Substitutions in an antibody Fv against a Tox-PL-2 domain-containing protein

The target is a Tox-PL-2 domain-containing protein from Cyanobacteriota, possibly a single domain of it: MQEVLCLTNGADDSVIADLEEAIGNLVVRFPLLHCEECARTLKRWLKQRGIPGKLWRLSTQYDNEDFILSDRLEQQGCSETITENGVHYGVEVYGKIFDNLSRQGLSLEDWVQDFTSLSNQFTVEVIEEF

The starting Fv, with residues numbered sequentially along each chain, is: VH: EVQLVQSGAEVKKPGESLKISCKGSGYTFRDYNIGWVRQMPGKGLEWMGYINLRKSKAYYSEKFKVQVTISADKSISTAYLQWSSLKASDTAMYYCARGGPIPEHGFAFDVWGQGTLVTVSS VL: DIVMTQTPLSLSVTPGQPASISCRSSQSLVFSKDIYALHWYLQKPGQSPQLLIYEASNRFSGVPDRFSGSGSGTDFTLKISRVEAEDVGVYYCMQTRTLKYTFGQGTKVEIK

Predicted starting complex, target first:
Amino acid sequence: MQEVLCLTNGADDSVIADLEEAIGNLVVRFPLLHCEECARTLKRWLKQRGIPGKLWRLSTQYDNEDFILSDRLEQQGCSETITENGVHYGVEVYGKIFDNLSRQGLSLEDWVQDFTSLSNQFTVEVIEEF
Amino acid sequence: EVQLVQSGAEVKKPGESLKISCKGSGYTFRDYNIGWVRQMPGKGLEWMGYINLRKSKAYYSEKFKVQVTISADKSISTAYLQWSSLKASDTAMYYCARGGPIPEHGFAFDVWGQGTLVTVSS
Amino acid sequence: DIVMTQTPLSLSVTPGQPASISCRSSQSLVFSKDIYALHWYLQKPGQSPQLLIYEASNRFSGVPDRFSGSGSGTDFTLKISRVEAEDVGVYYCMQTRTLKYTFGQGTKVEIK
């Protein structure tokens, strides 16, 4: 597979905005509880286009914390958990993290603050750079 | 001893502003949520909202989200409930309550203030 | 929003007899394996509410063992094995499964 790196250096705001729109259209295809599939698909899509990124994992601290709630979903009138195993994934592209919960990417700080668990404590880590 | 102490009773007229307070002591204030609960005379408990002090972010019941503002000053271990323009229908007892340690008590309100009676009449 | 429905709304009990209060939610209150985000409070006459039971079945510190909670999913029960005079008041269930909490309507318990 040939990868084109045309978007990795020198990208301007209009190219970044077009990229973010394309990513947003991709991630909203994935329903709740499919965040890992969303992240894998987005990673593959980016790698095919030579766009670098980071795979982030957010995990609850304790074994009995299987559910995570999202402020973004609550604002949309959805109170459902985003996970049933205490783990959520996102993909960072040019300083914004994307997941299956909204079209718009978030800064790392805003992404982490969007979530609530029983303890309100999370482990947040990069599990892959590509 | 863990305590929540609320500001004293208020008698107000419609249209006036009001800010009531809830001061926590005997524990690490920023580690817990502070919720606000309304009880109209002779009625049941109504959850108004809470503030998550670690995030400095307030969450509201749909009924109250445009009626009140929930805030806090962590430097003095105090949460606030505030109205920009009171109505006679705001006459009620207002409680603050602390969410329990997570995950020990989940988000249950394990400590309650003594209540602040707000009377709004012309 | 999750609607919490308590039954009965009022209960008169002879001292020493058992009492049972039901709380039903419009949606499941499962928060994680074996964690139900449902809590019970008692408000005695003239007092602030106090926590009795958290996460469906756990007695809060200092609560007598005549109080017990049970249930799962959408259906929960508070039981008082032998009602005493000091147990009079209004009992509320509350859900914290979502970011927006909801109380039940309350169940007034009186002594006959």

Every structure and outcome here comes from computed predictions of the interface, and none has been measured.

VL Ser32, in CDR-L1, hydrogen bonds to the backbone of target Asn64 and rests against target Glu65 and Asp66. What happens with the substitution S32Y?

Result: The modelled interface deteriorates sharply, and the starting Fv remains the working design. The variant cannot be placed reliably on the target, so its contacts are unknown. A plausible reading is that serine fits close to this target loop, whereas tyrosine needs more room and carries its hydroxyl much farther out.

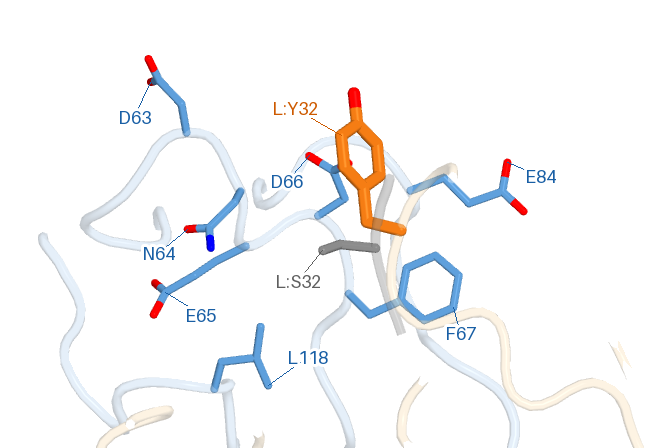
VL S32Y laid onto the earlier pose, with the old side chain gray, the new one orange, and target residues including Asn64, Glu65 and Asp66 blue. In every panel, a dashed line is a polar contact in that particular model; some don't hold up in repeat predictions, and the text doesn't count them.

In CDR-H2, VH Tyr59 lies against target Asp71 and hydrogen bonds to it. How does Y59R fare, putting a positive charge beside that acid?

Result: There is a large deterioration in the modelled interface, and Tyr59 stays. No dependable binding arrangement emerges. Target Asp71 already has a salt bridge with VH Lys57, so another cation may add little while giving up the fit of a rigid ring and its hydroxyl.

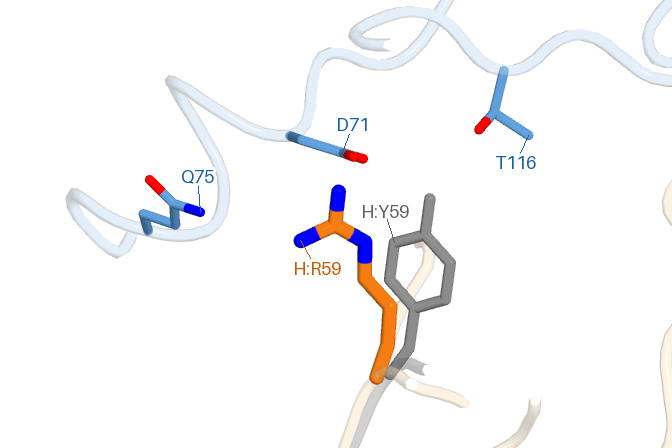
VH Y59R laid onto the earlier pose, beside target Asp71, Gln75 and Thr116.

VL Lys33, in CDR-L1, hydrogen bonds to target Asp66 through its own backbone. What does exchanging the side chain, K33Y, do?

Result: The modelled interface deteriorates, so lysine is retained. The position of the variant on the target is uncertain. Tyrosine has the same backbone groups, but it may alter how the loop presents them, and it removes a positive charge near an acidic stretch of the target.

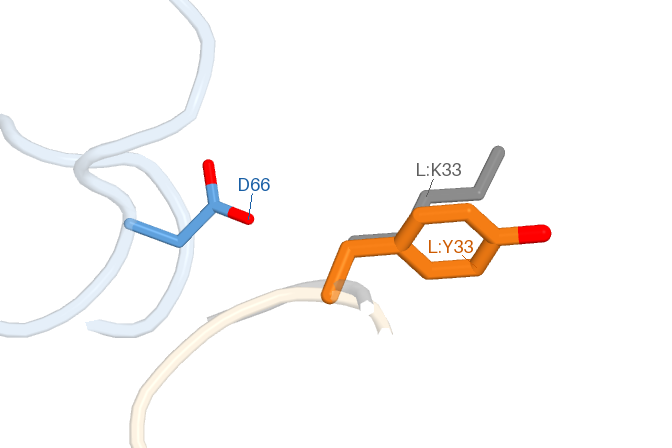
VL K33Y with target Asp66.

Return to VH Tyr59 and its packing and hydrogen bond with target Asp71. What if Y59A trims the side chain to a methyl group?

Result: The modelled interface deteriorates severely, and the working design is unchanged. The prediction settles on no trustworthy complex. Since both a long, charged replacement and a small, neutral one fare badly, the likely common cause is the loss of tyrosine's own interactions. Neither round separates the ring's contribution from the hydroxyl's.

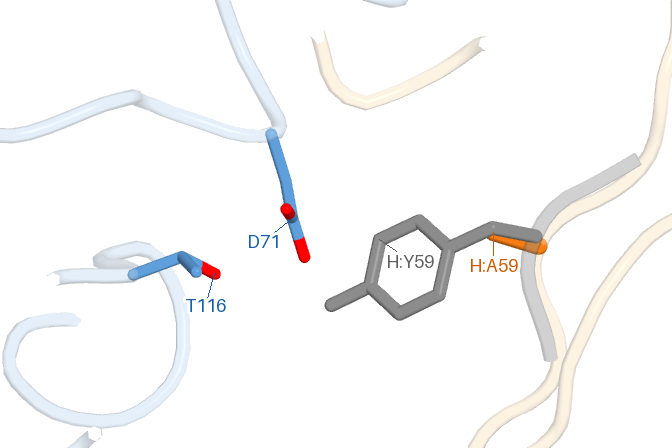
VH Y59A laid onto the earlier pose, with target Asp71 and Thr116.

VL Leu99, in CDR-L3, nestles among target Leu69, Asp71, Glu74 and Thr116, where helix and loop residues meet. How does this site respond to L99F?

Result: With phenylalanine the modelled interface deteriorates, and leucine is kept. The new contacts cannot be read with confidence. Both residues are hydrophobic, which suggests a problem of shape: a broad, flat ring may not fit where leucine's forked tip does.

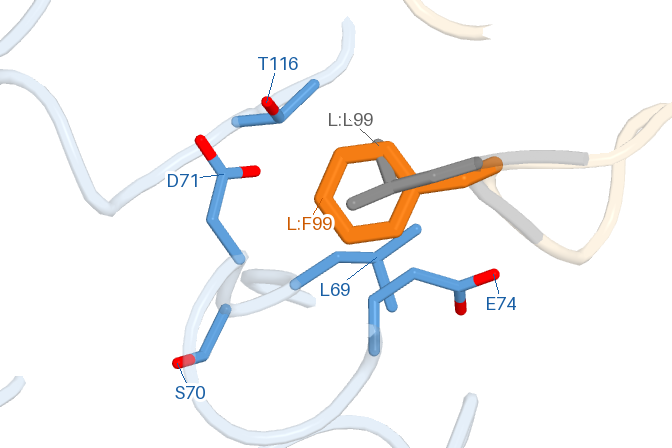
VL L99F among target Leu69, Ser70, Asp71, Glu74 and Thr116.

Its neighbour, VL Thr98, sits against Ser79 in a target loop. T98V swaps a hydroxyl for a methyl at nearly constant size. What would you expect?

Result: A steep deterioration of the modelled interface follows, and Thr98 remains. The variant has no reliable placement. The hydroxyl may suit these polar surroundings or support the shape of CDR-L3, but the packing contact alone does not explain so large an effect.

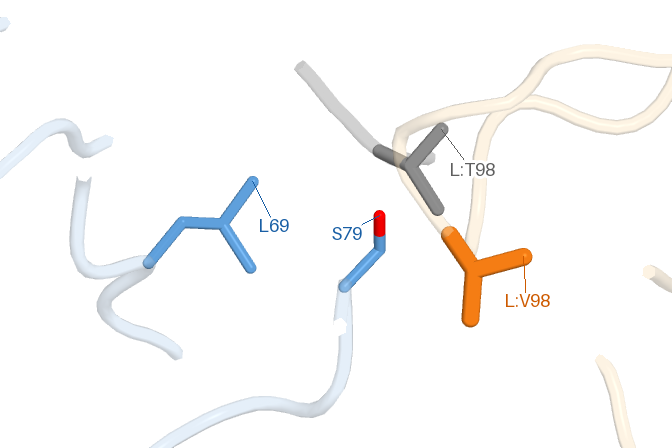
VL T98V with target Leu69 and Ser79.

In CDR-H3, VH Ile102 leans on the target loop residues Leu118 and Ser119. What comes of I102R, which replaces a branched hydrocarbon with a long, charged side chain?

Result: The modelled interface improves, and I102R enters the working design. Arg102 holds no persistent target contact in this round, but neighbouring VH Pro101 now meets target Ser119. The loop may be settling differently, and a positive charge may suit a target that is acidic overall, although no salt bridge appears for the arginine.

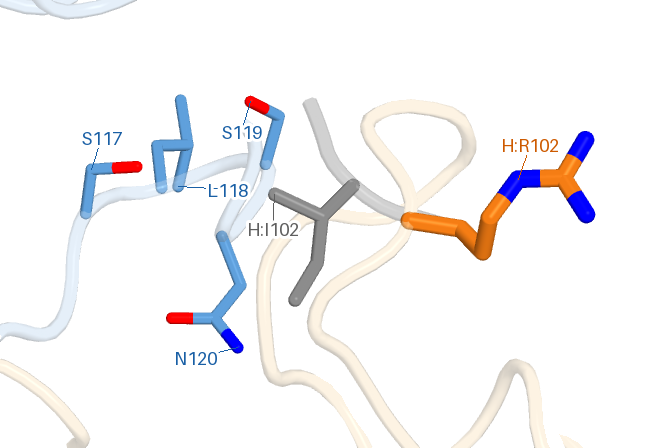
VH I102R beside target Ser117, Leu118, Ser119 and Asn120.

In this new working design, VL Ile35 of CDR-L1 touches target Asn64 and Leu118. Where does the smaller, more polar side chain of I35T lead?

Result: The substitution makes the modelled interface deteriorate and is set aside. Thr35 keeps no regular contact with the target, and a hydrogen bond from VL Ser32 to target Asp66 also disappears. Threonine probably lacks the reach and nonpolar surface to cover target Leu118 as isoleucine does.

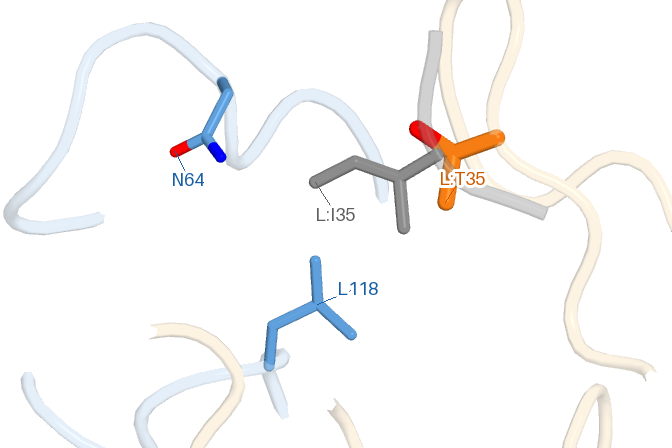
VL I35T with target Asn64 and Leu118.

VL Arg97, in CDR-L3, lies against target Phe67 and hydrogen bonds to the backbone of target Ser79. What is the effect of R97K, which keeps the charge?

Result: The modelled interface deteriorates greatly, so arginine stays. The lysine variant yields no convincing complex to inspect. Charge alone seems insufficient: arginine's longer side chain ends in a flat guanidinium group that can rest on a ring while donating hydrogen bonds, a combination lysine imitates poorly.

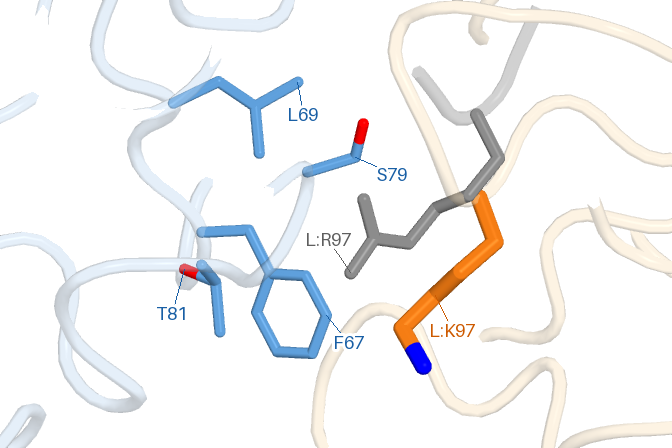
VL R97K with target Phe67, Leu69, Ser79 and Thr81.

Target Phe67 is also the packing partner of VL Val30 in CDR-L1. How does the design fare with V30R?

Result: The modelled interface improves greatly, and the working design now carries VL V30R along with VH I102R. Arg30 only grazes target Phe67 here, and the hydrogen bond between VL Ser32 and target Asp66 is lost, so the contacts do not account for the gain. Longer-range attraction to target Asp63, Glu65 and Asp66 is one possibility. The same hydrogen bond vanished with I35T, which suggests that lost packing mattered more in that round.

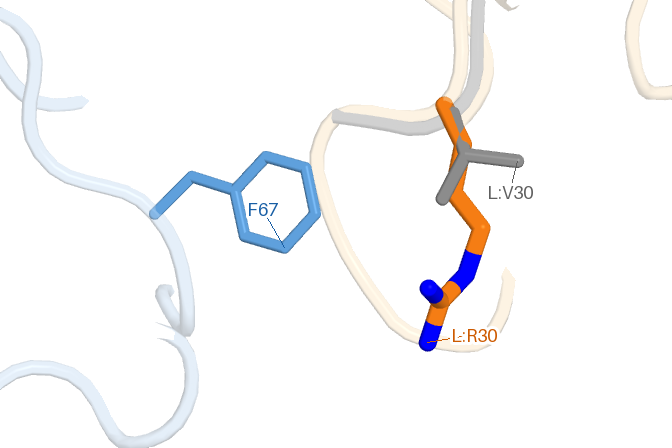
VL V30R with target Phe67.

Consider VL Leu99 again, whose partners include the target acids Asp71 and Glu74 as well as Leu69 and Thr116. What does L99K do there?

Result: The modelled interface deteriorates heavily, and the working design keeps leucine. The variant's placement is too uncertain to show any salt bridge. The site probably calls for nonpolar packing despite its acidic neighbours, and partly burying a lysine would carry the cost of stripping water from its charge.

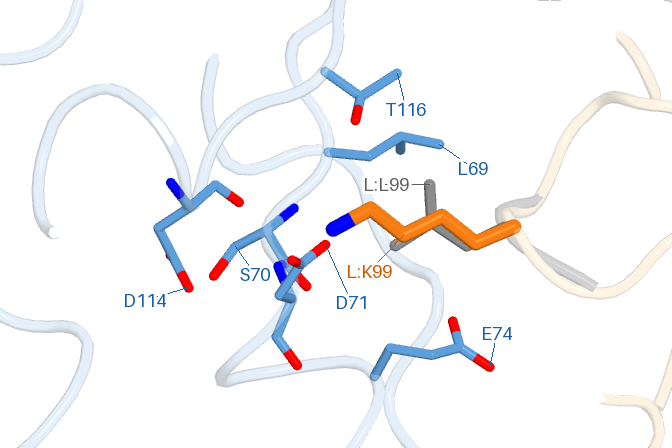
VL L99K laid onto the earlier pose, with target residues including Leu69, Asp71, Glu74 and Thr116.

And what about L99I, which offers the same target residues an isomer of VL Leu99, equal in size but branched closer to the backbone?

Result: Here too the deterioration of the modelled interface is large, and Leu99 stays. Ile99 still meets target Leu69, Asp71 and Glu74 but no longer reaches Thr116. Elsewhere, VH Arg102 loses the packing and backbone-to-backbone hydrogen bond that it has by now formed with target Leu118 in the working design. Moving the branch may shift how the whole Fv sits. Together with phenylalanine and lysine, this points to a need for leucine's particular shape.

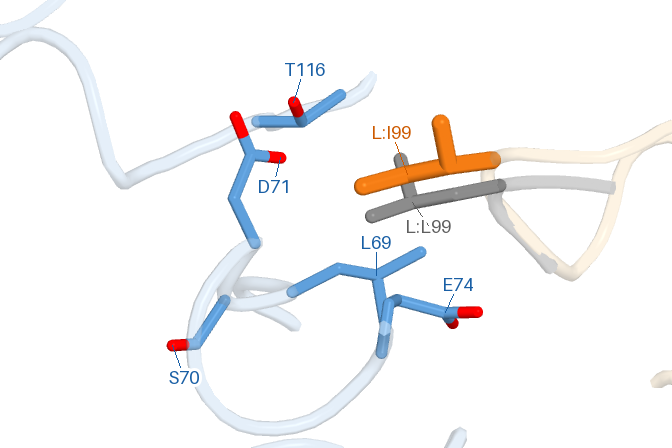
VL L99I among target Leu69, Ser70, Asp71, Glu74 and Thr116.

VH Asn52, in CDR-H2, makes only glancing contact with Asn120 in a target loop. What follows when N52D turns its amide into a carboxylate?

Result: The modelled interface improves, and N52D is carried forward. Asp52 still just brushes target Asn120, while packing is lost between VH Phe107 and target Ser117 and between VL Ser32 and target Asp66. These changes leave the improvement unexplained. The acid might steady its own loop, which carries VH Arg54, Lys55 and Lys57, but that is conjecture.

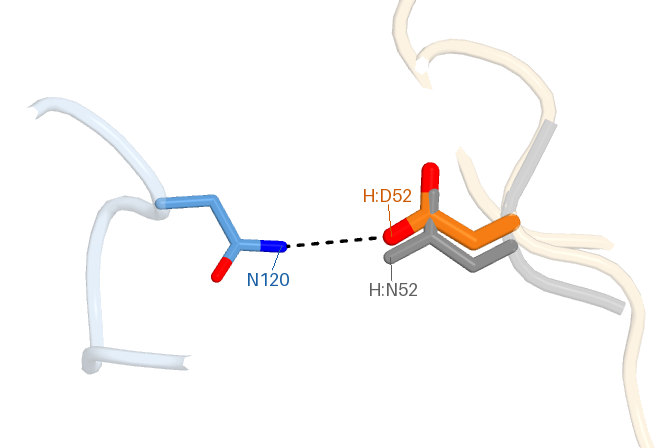
VH N52D with target Asn120.

VL Ala37, in CDR-L1, has no lasting contact with the target. What happens when A37L extends its side chain?

Result: The modelled interface is essentially unchanged, and the working design keeps alanine. Leu37 does reach target Leu118. That residue is already covered by others, including VL Phe31 and Ile35, so further packing may have little to add.

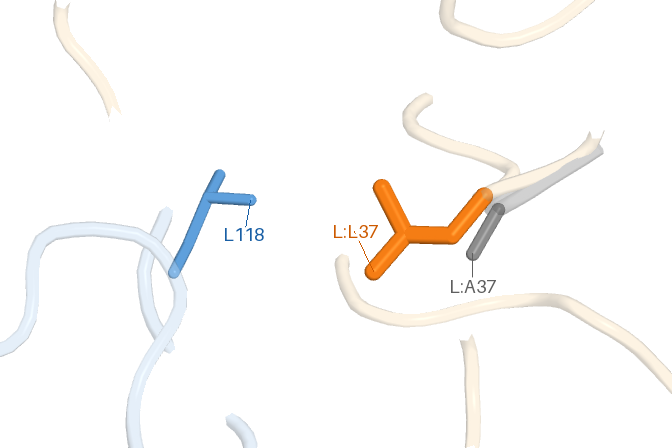
VL A37L with target Leu118.

The best design of the series combines VH N52D/I102R with VL V30R, and its modelled interface is confidently predicted and greatly improved over the start. Its sequence is: VH: EVQLVQSGAEVKKPGESLKISCKGSGYTFRDYNIGWVRQMPGKGLEWMGYIDLRKSKAYYSEKFKVQVTISADKSISTAYLQWSSLKASDTAMYYCARGGPRPEHGFAFDVWGQGTLVTVSS VL: DIVMTQTPLSLSVTPGQPASISCRSSQSLRFSKDIYALHWYLQKPGQSPQLLIYEASNRFSGVPDRFSGSGSGTDFTLKISRVEAEDVGVYYCMQTRTLKYTFGQGTKVEIK

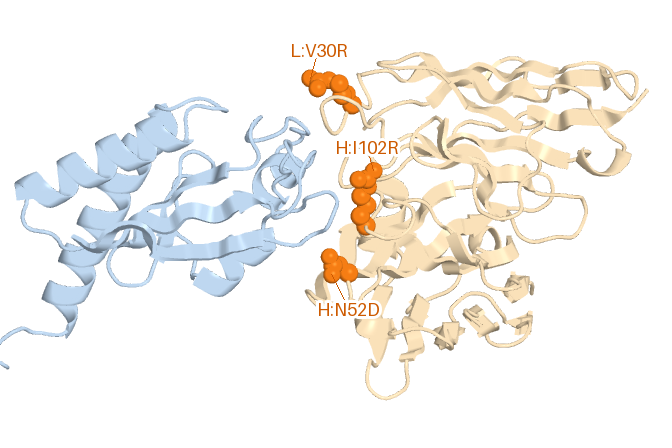
The whole final complex, with the target pale blue, the binder pale orange, and the side chains of VH N52D/I102R and VL V30R as orange spheres.

What, then, does this target want from a binder? Around target Asp71 and Glu74, the predictions favor a hydrogen-bonding tyrosine at VH 59 and a leucine at VL 99, accompanied by the salt bridge from VH Lys57 and packing from VL Lys100. Nearby, VH Lys55 hydrogen bonds to target Thr116 and the backbone of Gln113 and Phe115, though none of these lysines is varied here. At target Ser79, the preference is for arginine at VL 97 to bond to the backbone and threonine at VL 98 to lie alongside.

Target Phe67 and Leu118 are met by nonpolar side chains, with VL Phe31 touching both and VL Ile35 and VH Phe107 covering Leu118. VH Pro101 and Arg102 line the target loop from Leu118 to Asn120. In CDR-L1, the predictions prefer the small Ser32 and the basic Lys33 to tyrosine. They also favor arginine at VL 30 and VH 102 and aspartate at VH 52, for reasons that direct contacts do not settle.

The predictions argue against bulky rings at VL 32 and 33, against a shorter, polar residue at VL 35, and against trading VH Tyr59 or VL Leu99 for a positive charge merely because an acid is near. In CDR-L3 they disfavor even the conservative substitutions R97K, T98V and L99I, so this target appears to need the exact shape and hydrogen-bonding chemistry of those side chains.